Target, the toxin HicA from an Actinomycetes bacterium (possibly one domain of it): MKKIEKSLRNLRNNPENAQFAELLAVCVYFFGKPHRHGGSHIVFRTGLLEDPRIVIQARGKSAMGYQVRQLLMLIDKMERDSSHD
Starting binder, a nanobody: QVQLVETGGGLVQAGGSLRLSCAASGRTGYVNVMAWFRQAPGTEREFVALIYKDEDTEYADSVKGRFVISRDNDKNMAYLQMNSLKSEDTAIYYCGAGLALVGLDIEELEKRLYWGQGTQVTVSS

The two are predicted to dock like this:
């Protein structure tokens, strides 16, 4: 199983205790190279009208749960929107 | 809702090089993969190369070491540098683009891509 498949599954199974490295990897897979700000604050341009950016930041080695949930909701929306074509 | 335009096709001598370009427009936020497929007369369309938005790549065995795929995410462009061309590379080259869901193989991905009109590449001896 490819690492991204495992990372996405881990995020879906336990968003509240996700690893930041896995959140970052899934964002890079979908949105490409991020724009960084100072500290742990990382910004992705999505190219989507309604959700033009995703911002993530580490809390130690952990992801912030609400950011994981926001990413997962966006991925689900992208999958639905793509299947209607 | 994604439009694709290929350019750069033409006639080239065996051993030569060509560079194909593909421009994506429309709902490009839903494009995290761009790919090249090709079809010669009397054959099925075959995979050539793909590149993900994180710039990871995959190649068909028949082109490894000769072709290089690249992309410019800011411009929604993909490129195929074709070196050491052979007569068996003669085909219509199609650019595809779309959303690569995690866990799809190439065959499944092909069914989900938007496609351009194609550009002819002819390799003469």
């Amino acid at each position: 199983m490819k690492k991204i498949e495992k990372s996405l599954r881990n995020l879906r199974n336990n968003p509240e205790n996700a690893q930041f490295a896995e959140l970052l990897a899934v964002c890079v897979y979908f949105f490409g190279k991020p724009h960084r700000h100072g500290g742990s604050h990382i910004v992705f341009r999505t190219g989507l009208l309604e959700d033009p950016r995703i911002v993530i930041q580490a809390r130690g080695k952990s992801a912030m749960g609400y950011q994981v949930r926001q990413l997962l909701m966006l991925i689900d929306k992208m999958e639905r929107d793509s299947s209607h074509d | 809702q994604v439009q694709l335009v290929e350019t750069g096709g033409g006639l080239v001598q065996a051993g030569g090089s060509l560079r194909l370009s593909c421009a994506a427009s429309g709902r490009t936020g839903y494009v995290n993969v761009m790919a090249w497929f090709r079809q010669a007369p009397g054959t099925e369309r075959e995979f050539v190369a793909l590149i993900y938005k994180d710039e990871d790549t995959e190649y068909a065995d028949s082109v490894k070491g000769r072709f290089v795929i690249s992309r410019d995410n800011d411009k929604n462009m993909a490129y195929l540098q074709m070196n050491s061309l052979k007569s068996e590379d003669t085909a219509i080259y199609y650019c595809g683009a779309g959303l690569a869901l995690v866990g799809l193989d190439i065959e499944e991905l092909e069914k989900r891509l938007y496609w351009g009109q194609g550009t002819q590449v002819t390799v003469s001896s």

HicA toxins are typically ribonucleases held in check by a partner antitoxin. Residues are numbered sequentially along each chain as shown. Every effect below rests on how a structure prediction model scored the interface, so structures and outcomes alike were computed, not measured.

The site combined a greasy patch with charged and polar surroundings. In the starting model, the binder's Val102 packed on the target's Ile4, Glu5, Leu8, Tyr29 and Phe30, while Leu99 sat against Phe30, Met78 and Ser82. The binder's Tyr30 packed on Leu48, Met78 and Asp81, with a hydrogen bond to Asp81. Tyr52, Lys53 and Asp54 lined the stretch from Val28 to Gly32, and the backbones of Ala100 and Gly103 hydrogen-bonded to Tyr29 and Glu5. This design was the first running best.

## Step 1: positions 52, 54 and 102

In terms of binding, Tyr52 to Phe, Asp54 to Glu and Val102 to Ser were together predicted to be a step backward from the running best. Phe52 kept Tyr52's packing on the target's Tyr29 and added Met1 and Lys2. Glu54 still packed on Val28 and Tyr29 and gained a salt bridge with Lys2. At position 102, however, only the contact with Glu5 survived. Serine is small and polar, so it probably suited the greasy pocket poorly, though the mutations were not separated. The starting design stayed the running best.

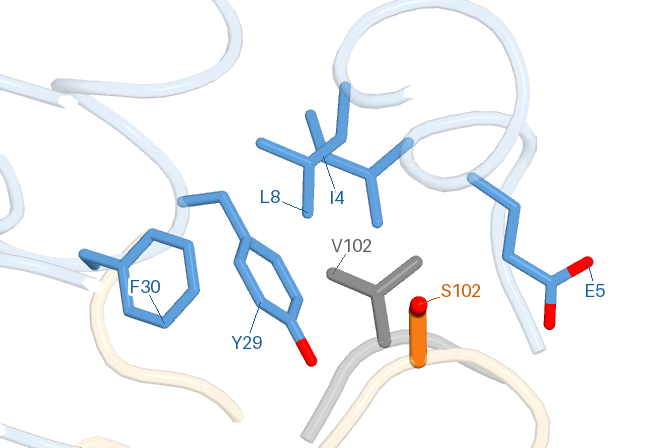
Close-up of Val102 to Ser near target residues Ile4, Glu5, Leu8, Tyr29 and Phe30, with the old side chain gray, the new one orange and the target's residues blue. Dashes in these pictures mark polar contacts in a single prediction; only those that persist from model to model count as bonds in the text.

## Step 2: positions 29, 30 and 114

Following Gly29 to Asn, Tyr30 to His and Tyr114 to Arg, this binder was predicted to bind the target far less tightly. Asn29 packed on the target's Gly47, which Gly29 had only grazed. His30 kept Leu48 and Met78 but lost both the packing and the hydrogen bond to Asp81. Arg114 merely grazed Asp85, and the unchanged Val102 lost Ile4 and Tyr29. The smaller histidine ring may have replaced tyrosine poorly, but the three mutations came together. None was carried forward.

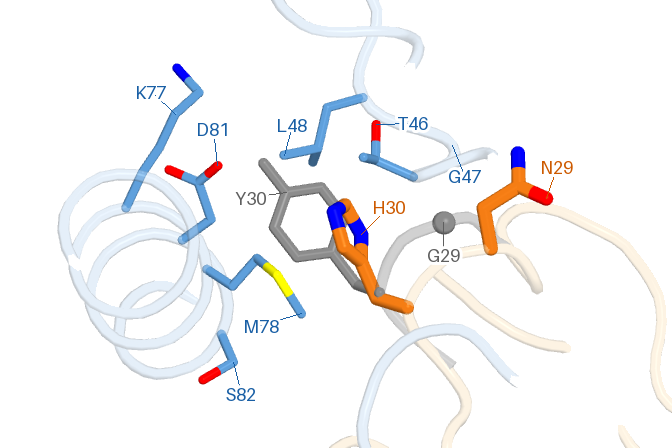
Close-up of Tyr30 to His and Gly29 to Asn, with target residues including Gly47, Leu48, Met78 and Asp81.

## Step 3: positions 29 and 31

Within the binder, the change of Gly29 to Ala and Val31 to Arg was predicted to decrease its affinity for the target. Ala29 packed on the target's Gly47 and Leu48, a firmer contact than glycine had made. Arg31, like Val31 before it, found no steady partner. The listed contacts therefore don't explain the decline; an arginine left without a partner is one possible cost. The starting design remained the running best.

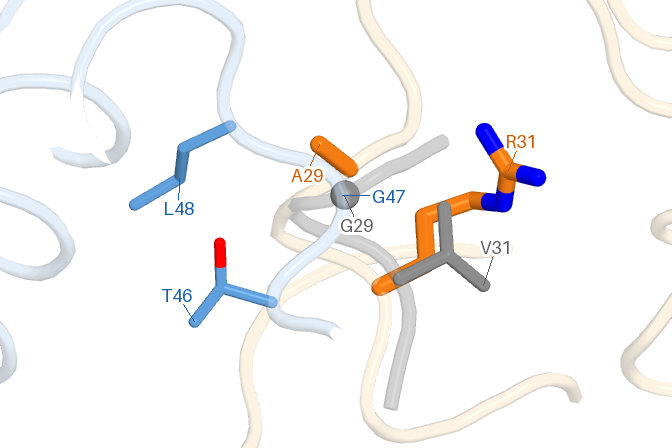
Close-up of Gly29 to Ala and Val31 to Arg, with target residues Thr46, Gly47 and Leu48.

## Step 4: positions 29, 31 and 114

Logged: substitution set Gly29 to Ala, Val31 to Arg and Tyr114 to Leu; predicted standing against the running best: outperforms it. The first two mutations were those of step 3, so adding Leu114 made the difference in their presence. Arg31 now packed on the target's Ser82 and formed a salt bridge with Asp85, which Leu114 itself only grazed. Tyr30 gained packing on Gly47 and Ser82 and a side-chain hydrogen bond to Ser82's backbone, while Val102 lost Tyr29. Leucine is smaller than tyrosine, which may have left Arg31 room to reach the acid. All three mutations were carried forward.

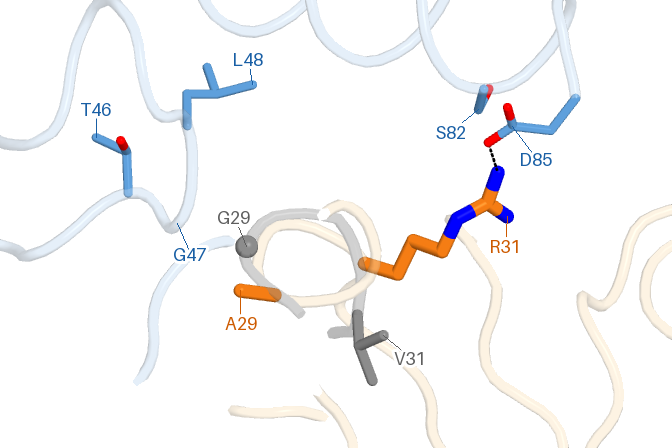
Close-up of Gly29 to Ala and Val31 to Arg, with target residues Gly47, Leu48, Ser82 and Asp85 among those drawn.

## Step 5: position 54

When Asp54 to His was introduced into the running best, binding to the target was predicted to improve. His54 kept the packing on the target's Val28 and Tyr29, and its side chain added a hydrogen bond to Tyr29's backbone. Elsewhere, the backbones of Tyr30 and Gly47 became hydrogen-bonded. Histidine's ring can both pack and hydrogen-bond, which probably suited this spot. As the only mutation, it earned the credit, and His54 was carried forward.

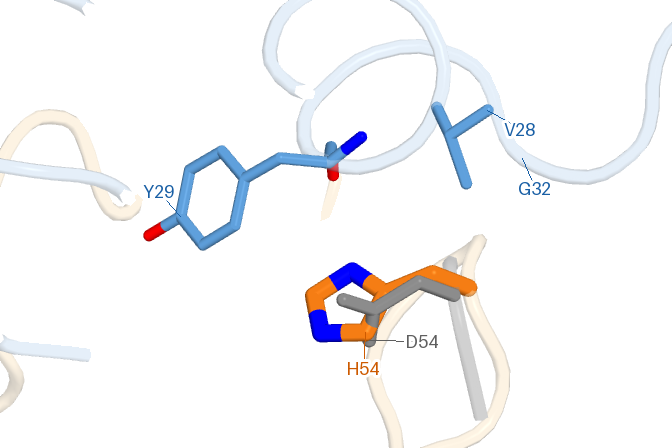
Close-up of Asp54 to His, with target residues Val28, Tyr29 and Gly32.

## Step 6: positions 29 and 30

Bottom line on Ala29 to Tyr with Tyr30 to Phe: poorer predicted binding. Tyr29 of the binder packed on the target's Gly47, just as Ala29 had. Phe30 kept all of Tyr30's packing, on Gly47, Leu48, Met78, Asp81 and Ser82, but its hydrogen bonds to Asp81, the Ser82 backbone and the Gly47 backbone were gone. Phenylalanine lacks tyrosine's hydroxyl, a likely reason for the loss of the side-chain bonds. The running best kept Ala29 and Tyr30.

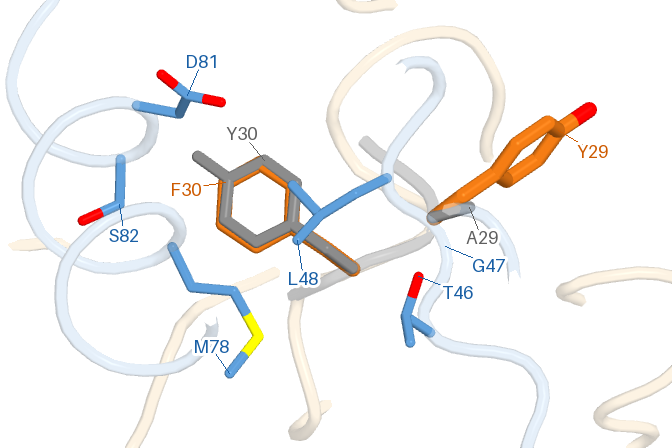
Close-up of Tyr30 to Phe and Ala29 to Tyr, with target residues including Gly47, Leu48, Met78, Asp81 and Ser82.

## Step 7: positions 29, 32 and 52

In terms of binding, Ala29 to Gly, Asn32 to Thr and Tyr52 to Asn were together predicted to be a large step backward from the running best. Beforehand, Ala29 packed on the target's Gly47, Asn32 on Phe30 and Tyr52 on Tyr29. Afterward the model could not place the binder reliably, so no new contacts can be read. Losing Tyr52's aromatic ring beside Tyr29 may have contributed, but nothing here separates the three mutations. The running best was unchanged.

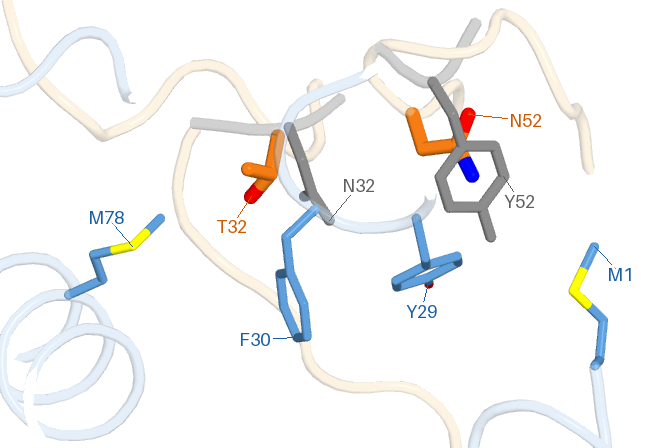
Close-up of Asn32 to Thr and Tyr52 to Asn, with target residues Met1, Tyr29, Phe30 and Met78.

## Step 8: positions 29 and 30

Following Ala29 to Gly and Tyr30 to Leu, this binder was predicted to bind the target far less tightly. Gly29 only grazed the target's Thr46, Gly47 and Met78. Leu30 still packed on Leu48, Met78 and Asp81 but lost Gly47, Ser82 and every hydrogen bond Tyr30 had made. Arg31 also lost its packing on Ser82, and Leu114 its contact with Asp85. New contacts from Val102 to Tyr29 and from Gly103's backbone to Glu5 did not compensate. Leucine is greasy but has no hydroxyl, which probably counted against it. Neither mutation was kept.

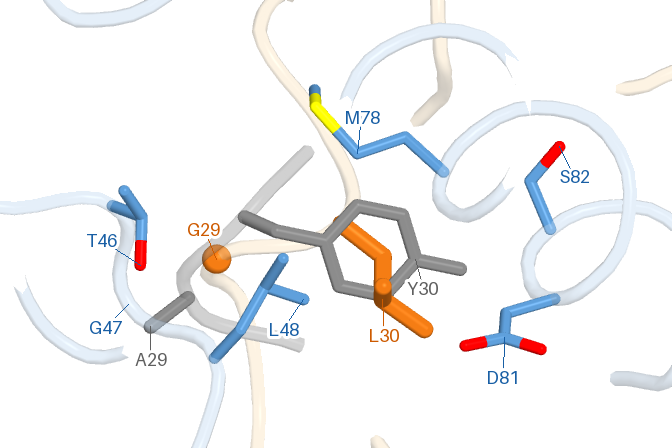
Close-up of Tyr30 to Leu and Ala29 to Gly, with target residues including Gly47, Leu48, Met78, Asp81 and Ser82.

## Step 9: positions 29 and 30

Within the binder, the change of Ala29 to Val and Tyr30 to Arg was predicted to decrease its affinity for the target greatly. Val29 only grazed the target's Gly47. Arg30 formed a salt bridge with Asp81 and packed on Gly47 and Leu48, but lost Met78 and Ser82 along with Tyr30's hydrogen bonds. Arg31 gained a hydrogen bond to Ser82's backbone. One added charge pair apparently did not replace an aromatic side chain that also hydrogen-bonded. The running best stood.

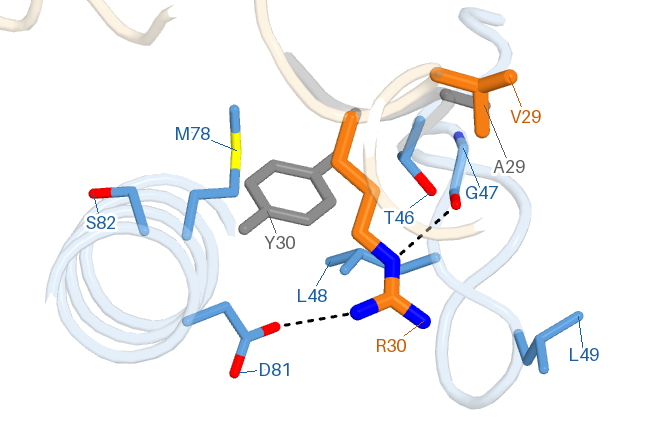
Close-up of Tyr30 to Arg and Ala29 to Val, with target residues including Gly47, Leu48, Met78, Asp81 and Ser82.

## Step 10: positions 53, 54 and 114

Logged: substitution set Lys53 to Leu, His54 to Phe and Leu114 to Asp; predicted standing against the running best: underperforms it by a wide margin. Lys53 had packed on the target's Phe31, His54 had packed on Val28 and Tyr29 and bonded to Tyr29's backbone, and Leu114 had touched Asp85. With the mutations, no dependable placement emerged, so their own contacts are unknown. An aspartate near Asp85 would be expected to repel it, one plausible cause among three mutations. All were dropped.

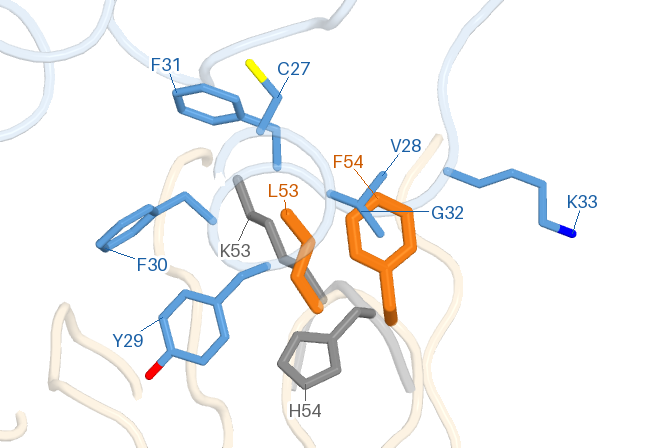
Close-up of His54 to Phe and Lys53 to Leu, laid onto the earlier design's pose, with target residues including Val28, Tyr29, Phe30 and Phe31.

## Step 11: positions 100 and 102

When Ala100 to Tyr and Val102 to Asn were introduced into the running best, binding to the target was predicted to decline sharply. The backbone hydrogen bond from position 100 to the target's Tyr29 persisted. Asn102 gave up Glu5, packed on Met1 and gained its own backbone bond to Tyr29. Leu99 gained Glu79, while Leu101 exchanged Glu79 for Tyr29. Tyr30 lost its backbone bond with Gly47, and Leu114 lost Asp85. Tyrosine is much bulkier than alanine and may have disturbed the loop, but the pair was not separated. The running best stayed put.

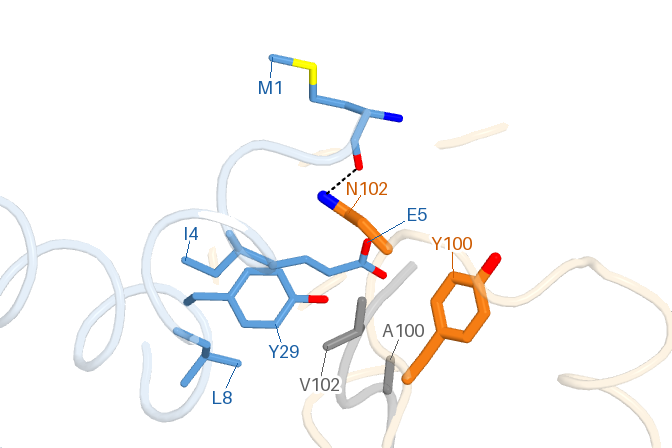
Close-up of Val102 to Asn and Ala100 to Tyr, with target residues Met1, Ile4, Glu5, Leu8 and Tyr29.

## Step 12: positions 31 and 102

Bottom line on Arg31 to Ser with Val102 to Ala: much poorer predicted binding. Ser31 had no steady contact, so the packing on the target's Ser82 and the salt bridge with Asp85 disappeared. Ala102 packed on Ile4 and Glu5, one residue more than Val102 had reached. Tyr30 lost its bonds to the backbones of Gly47 and Ser82. Serine is short and uncharged, so it could not replace arginine's salt bridge, a likely part of the decline. Arg31 and Val102 remained.

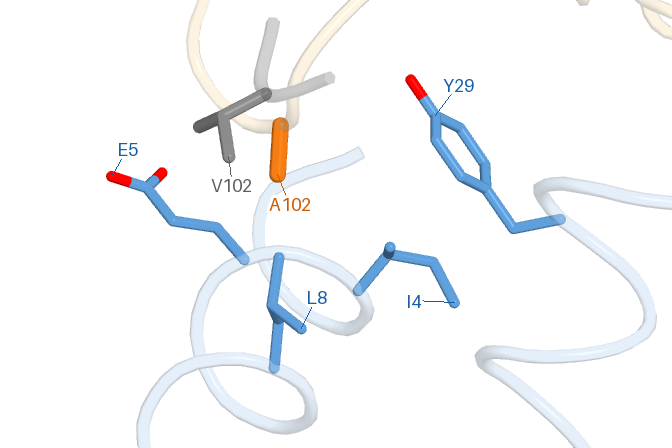
Close-up of Val102 to Ala, with target residues Ile4, Glu5, Leu8 and Tyr29.

## Step 13: position 102

In terms of binding, Val102 to Thr was predicted to be about neither a gain nor a loss relative to the running best. Thr102 packed on the target's Glu5, as Val102 had, while Tyr30 lost its hydrogen bond to Asp81. Threonine is close to valine in size, which may be why the swap was tolerated. With no gain, it was not carried forward.

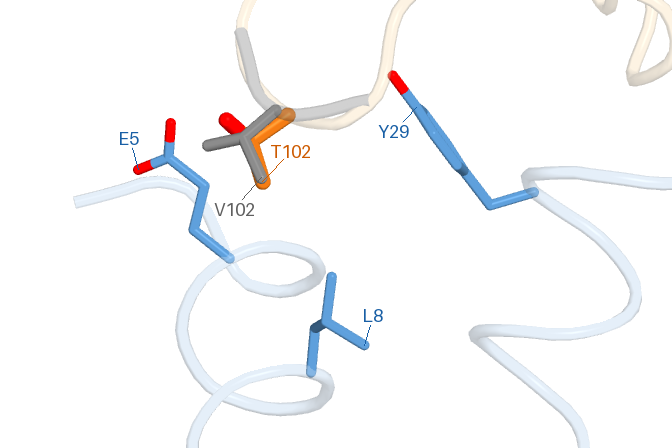
Close-up of Val102 to Thr, with target residues Glu5, Leu8 and Tyr29.

## Step 14: positions 100 and 114

Following Ala100 to Lys and Leu114 to Asn, this binder was predicted to bind the target far less tightly. Lys100 kept the backbone hydrogen bond to the target's Tyr29, but Asn114 lost Asp85. Tyr30 lost its contacts with Gly47 and its bond to Ser82's backbone. Arg27 gained a salt bridge with Asp81, and Val102 gained Tyr29 and Phe30, yet the prediction still fell. Lysine's long, charged side chain may have fitted poorly where alanine had been. The running best was retained.

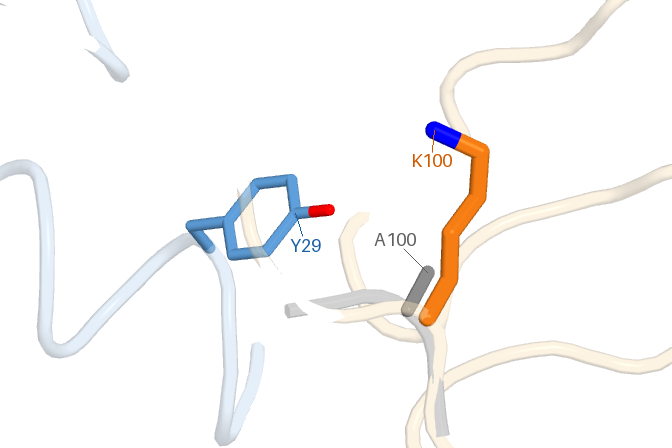
Close-up of Ala100 to Lys, with target residue Tyr29.

## Step 15: positions 29, 31 and 100

Within the binder, the change of Ala29 to Gln, Arg31 to His and Ala100 to Ile was predicted to decrease its affinity for the target greatly. Gln29 only grazed the target's Gly47 and Leu48. His31 had no steady contact, so the Asp85 salt bridge and Ser82 packing were lost. Ile100 kept the backbone bond to Tyr29, but Tyr30 lost Gly47 and its bond to Ser82's backbone. Histidine is shorter than arginine and often uncharged, which may explain its failure to hold Asp85. No mutation was adopted.

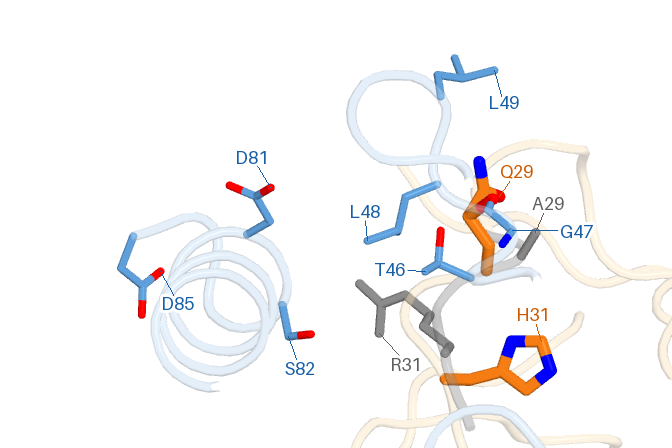
Close-up of Ala29 to Gln and Arg31 to His, with target residues including Gly47, Leu48, Ser82 and Asp85.

## Step 16: positions 52, 99 and 101

Logged: substitution set Tyr52 to Arg, Leu99 to Pro and Leu101 to Ile; predicted standing against the running best: underperforms it by a wide margin. Tyr52 had packed on the target's Tyr29, Leu99 on Phe30, Met78 and Ser82, and Leu101 on Phe30 and Glu79. The mutated binder could not be positioned with confidence, so the replacement contacts are unknown. Proline restricts the backbone and may have upset the loop, but the blame cannot be divided. The running best was kept.

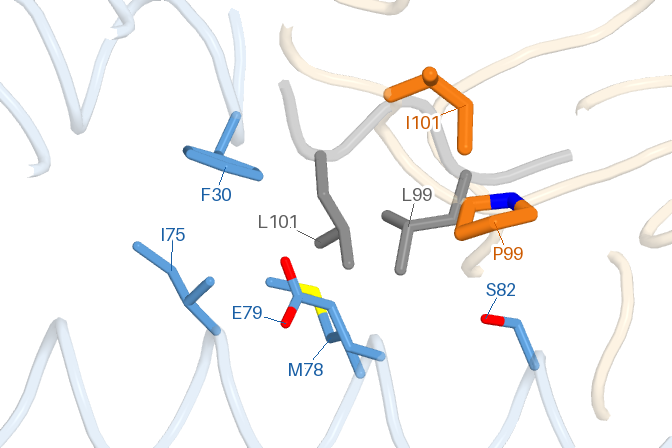
Close-up of Leu99 to Pro and Leu101 to Ile, with target residues Phe30, Ile75, Met78, Glu79 and Ser82.

## Step 17: positions 58 and 102

When Glu58 to Lys and Val102 to Pro were introduced into the running best, binding to the target was predicted to improve. Position 58 had no steady contact before or after. Pro102 packed on the target's Ile4, Glu5, Leu8, Tyr29 and Phe30, where Val102 had kept only Glu5. Leu99 gained Glu79 and Leu101 gained a backbone bond to Tyr29, while Tyr30 lost its bond to Asp81's side chain. Proline is compact and nonpolar, which probably suited the greasy pocket, though the pair was not separated. Both mutations were carried forward.

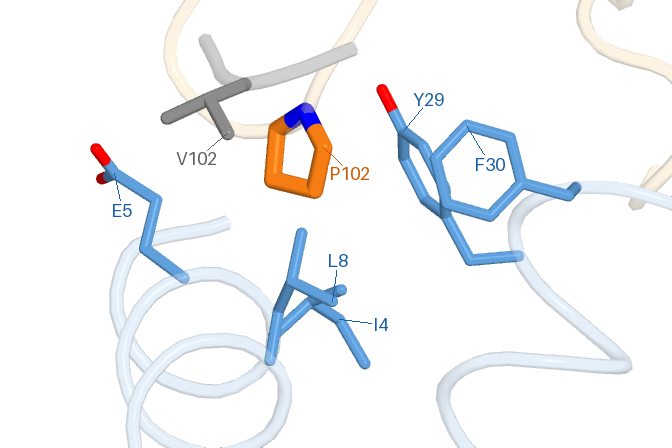
Close-up of Val102 to Pro, with target residues Ile4, Glu5, Leu8, Tyr29 and Phe30.

## What this target wants from a binder

The overall best was the step 17 design, predicted to bind far better than the start. It carried Ala29, Arg31, His54, Lys58, Pro102 and Leu114.

Final binder: QVQLVETGGGLVQAGGSLRLSCAASGRTAYRNVMAWFRQAPGTEREFVALIYKHEDTKYADSVKGRFVISRDNDKNMAYLQMNSLKSEDTAIYYCGAGLALPGLDIEELEKRLLWGQGTQVTVSS

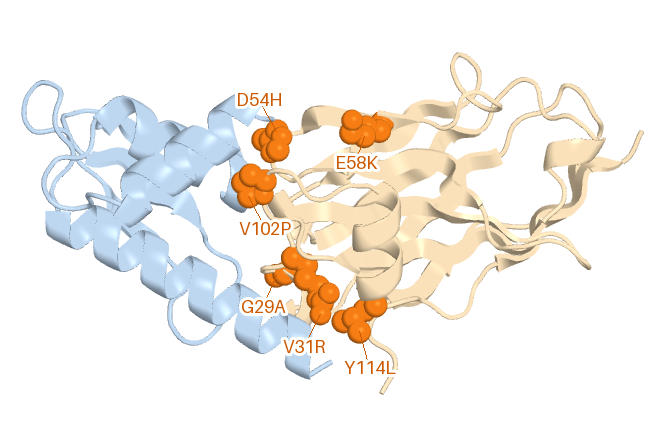
The whole final complex, with the target pale blue, the binder pale orange and the side chains that differ from the start shown as orange spheres.

The predictions favored a tyrosine at position 30, packing from the target's Gly47 to Ser82 while also hydrogen-bonding. Histidine, phenylalanine, leucine and arginine there all accompanied declines, so neither grease nor charge alone seemed enough. Beside it, a small alanine at 29 served best, though it was never tested alone.

Position 31 favored arginine, which reached Asp85 once Leu114 was present; serine and histidine lost that contact. At 114, leucine was favored, while the sets carrying arginine, aspartate or asparagine all fell.

At position 54, histidine had the clearest support, having been tested alone: it packed on Val28 and Tyr29 and bonded to the latter's backbone. Position 102 favored a compact, nonpolar side chain against Ile4, Leu8 and Phe30. Proline appeared in the best design, threonine matched valine, and serine, asparagine and alanine appeared only in sets that declined.

Tyr52, Leu99, Leu101 and the small Ala100 are best left alone, since every set that altered them was predicted to be worse, though always in company. Lys58 touched nothing steadily, so its value remains open.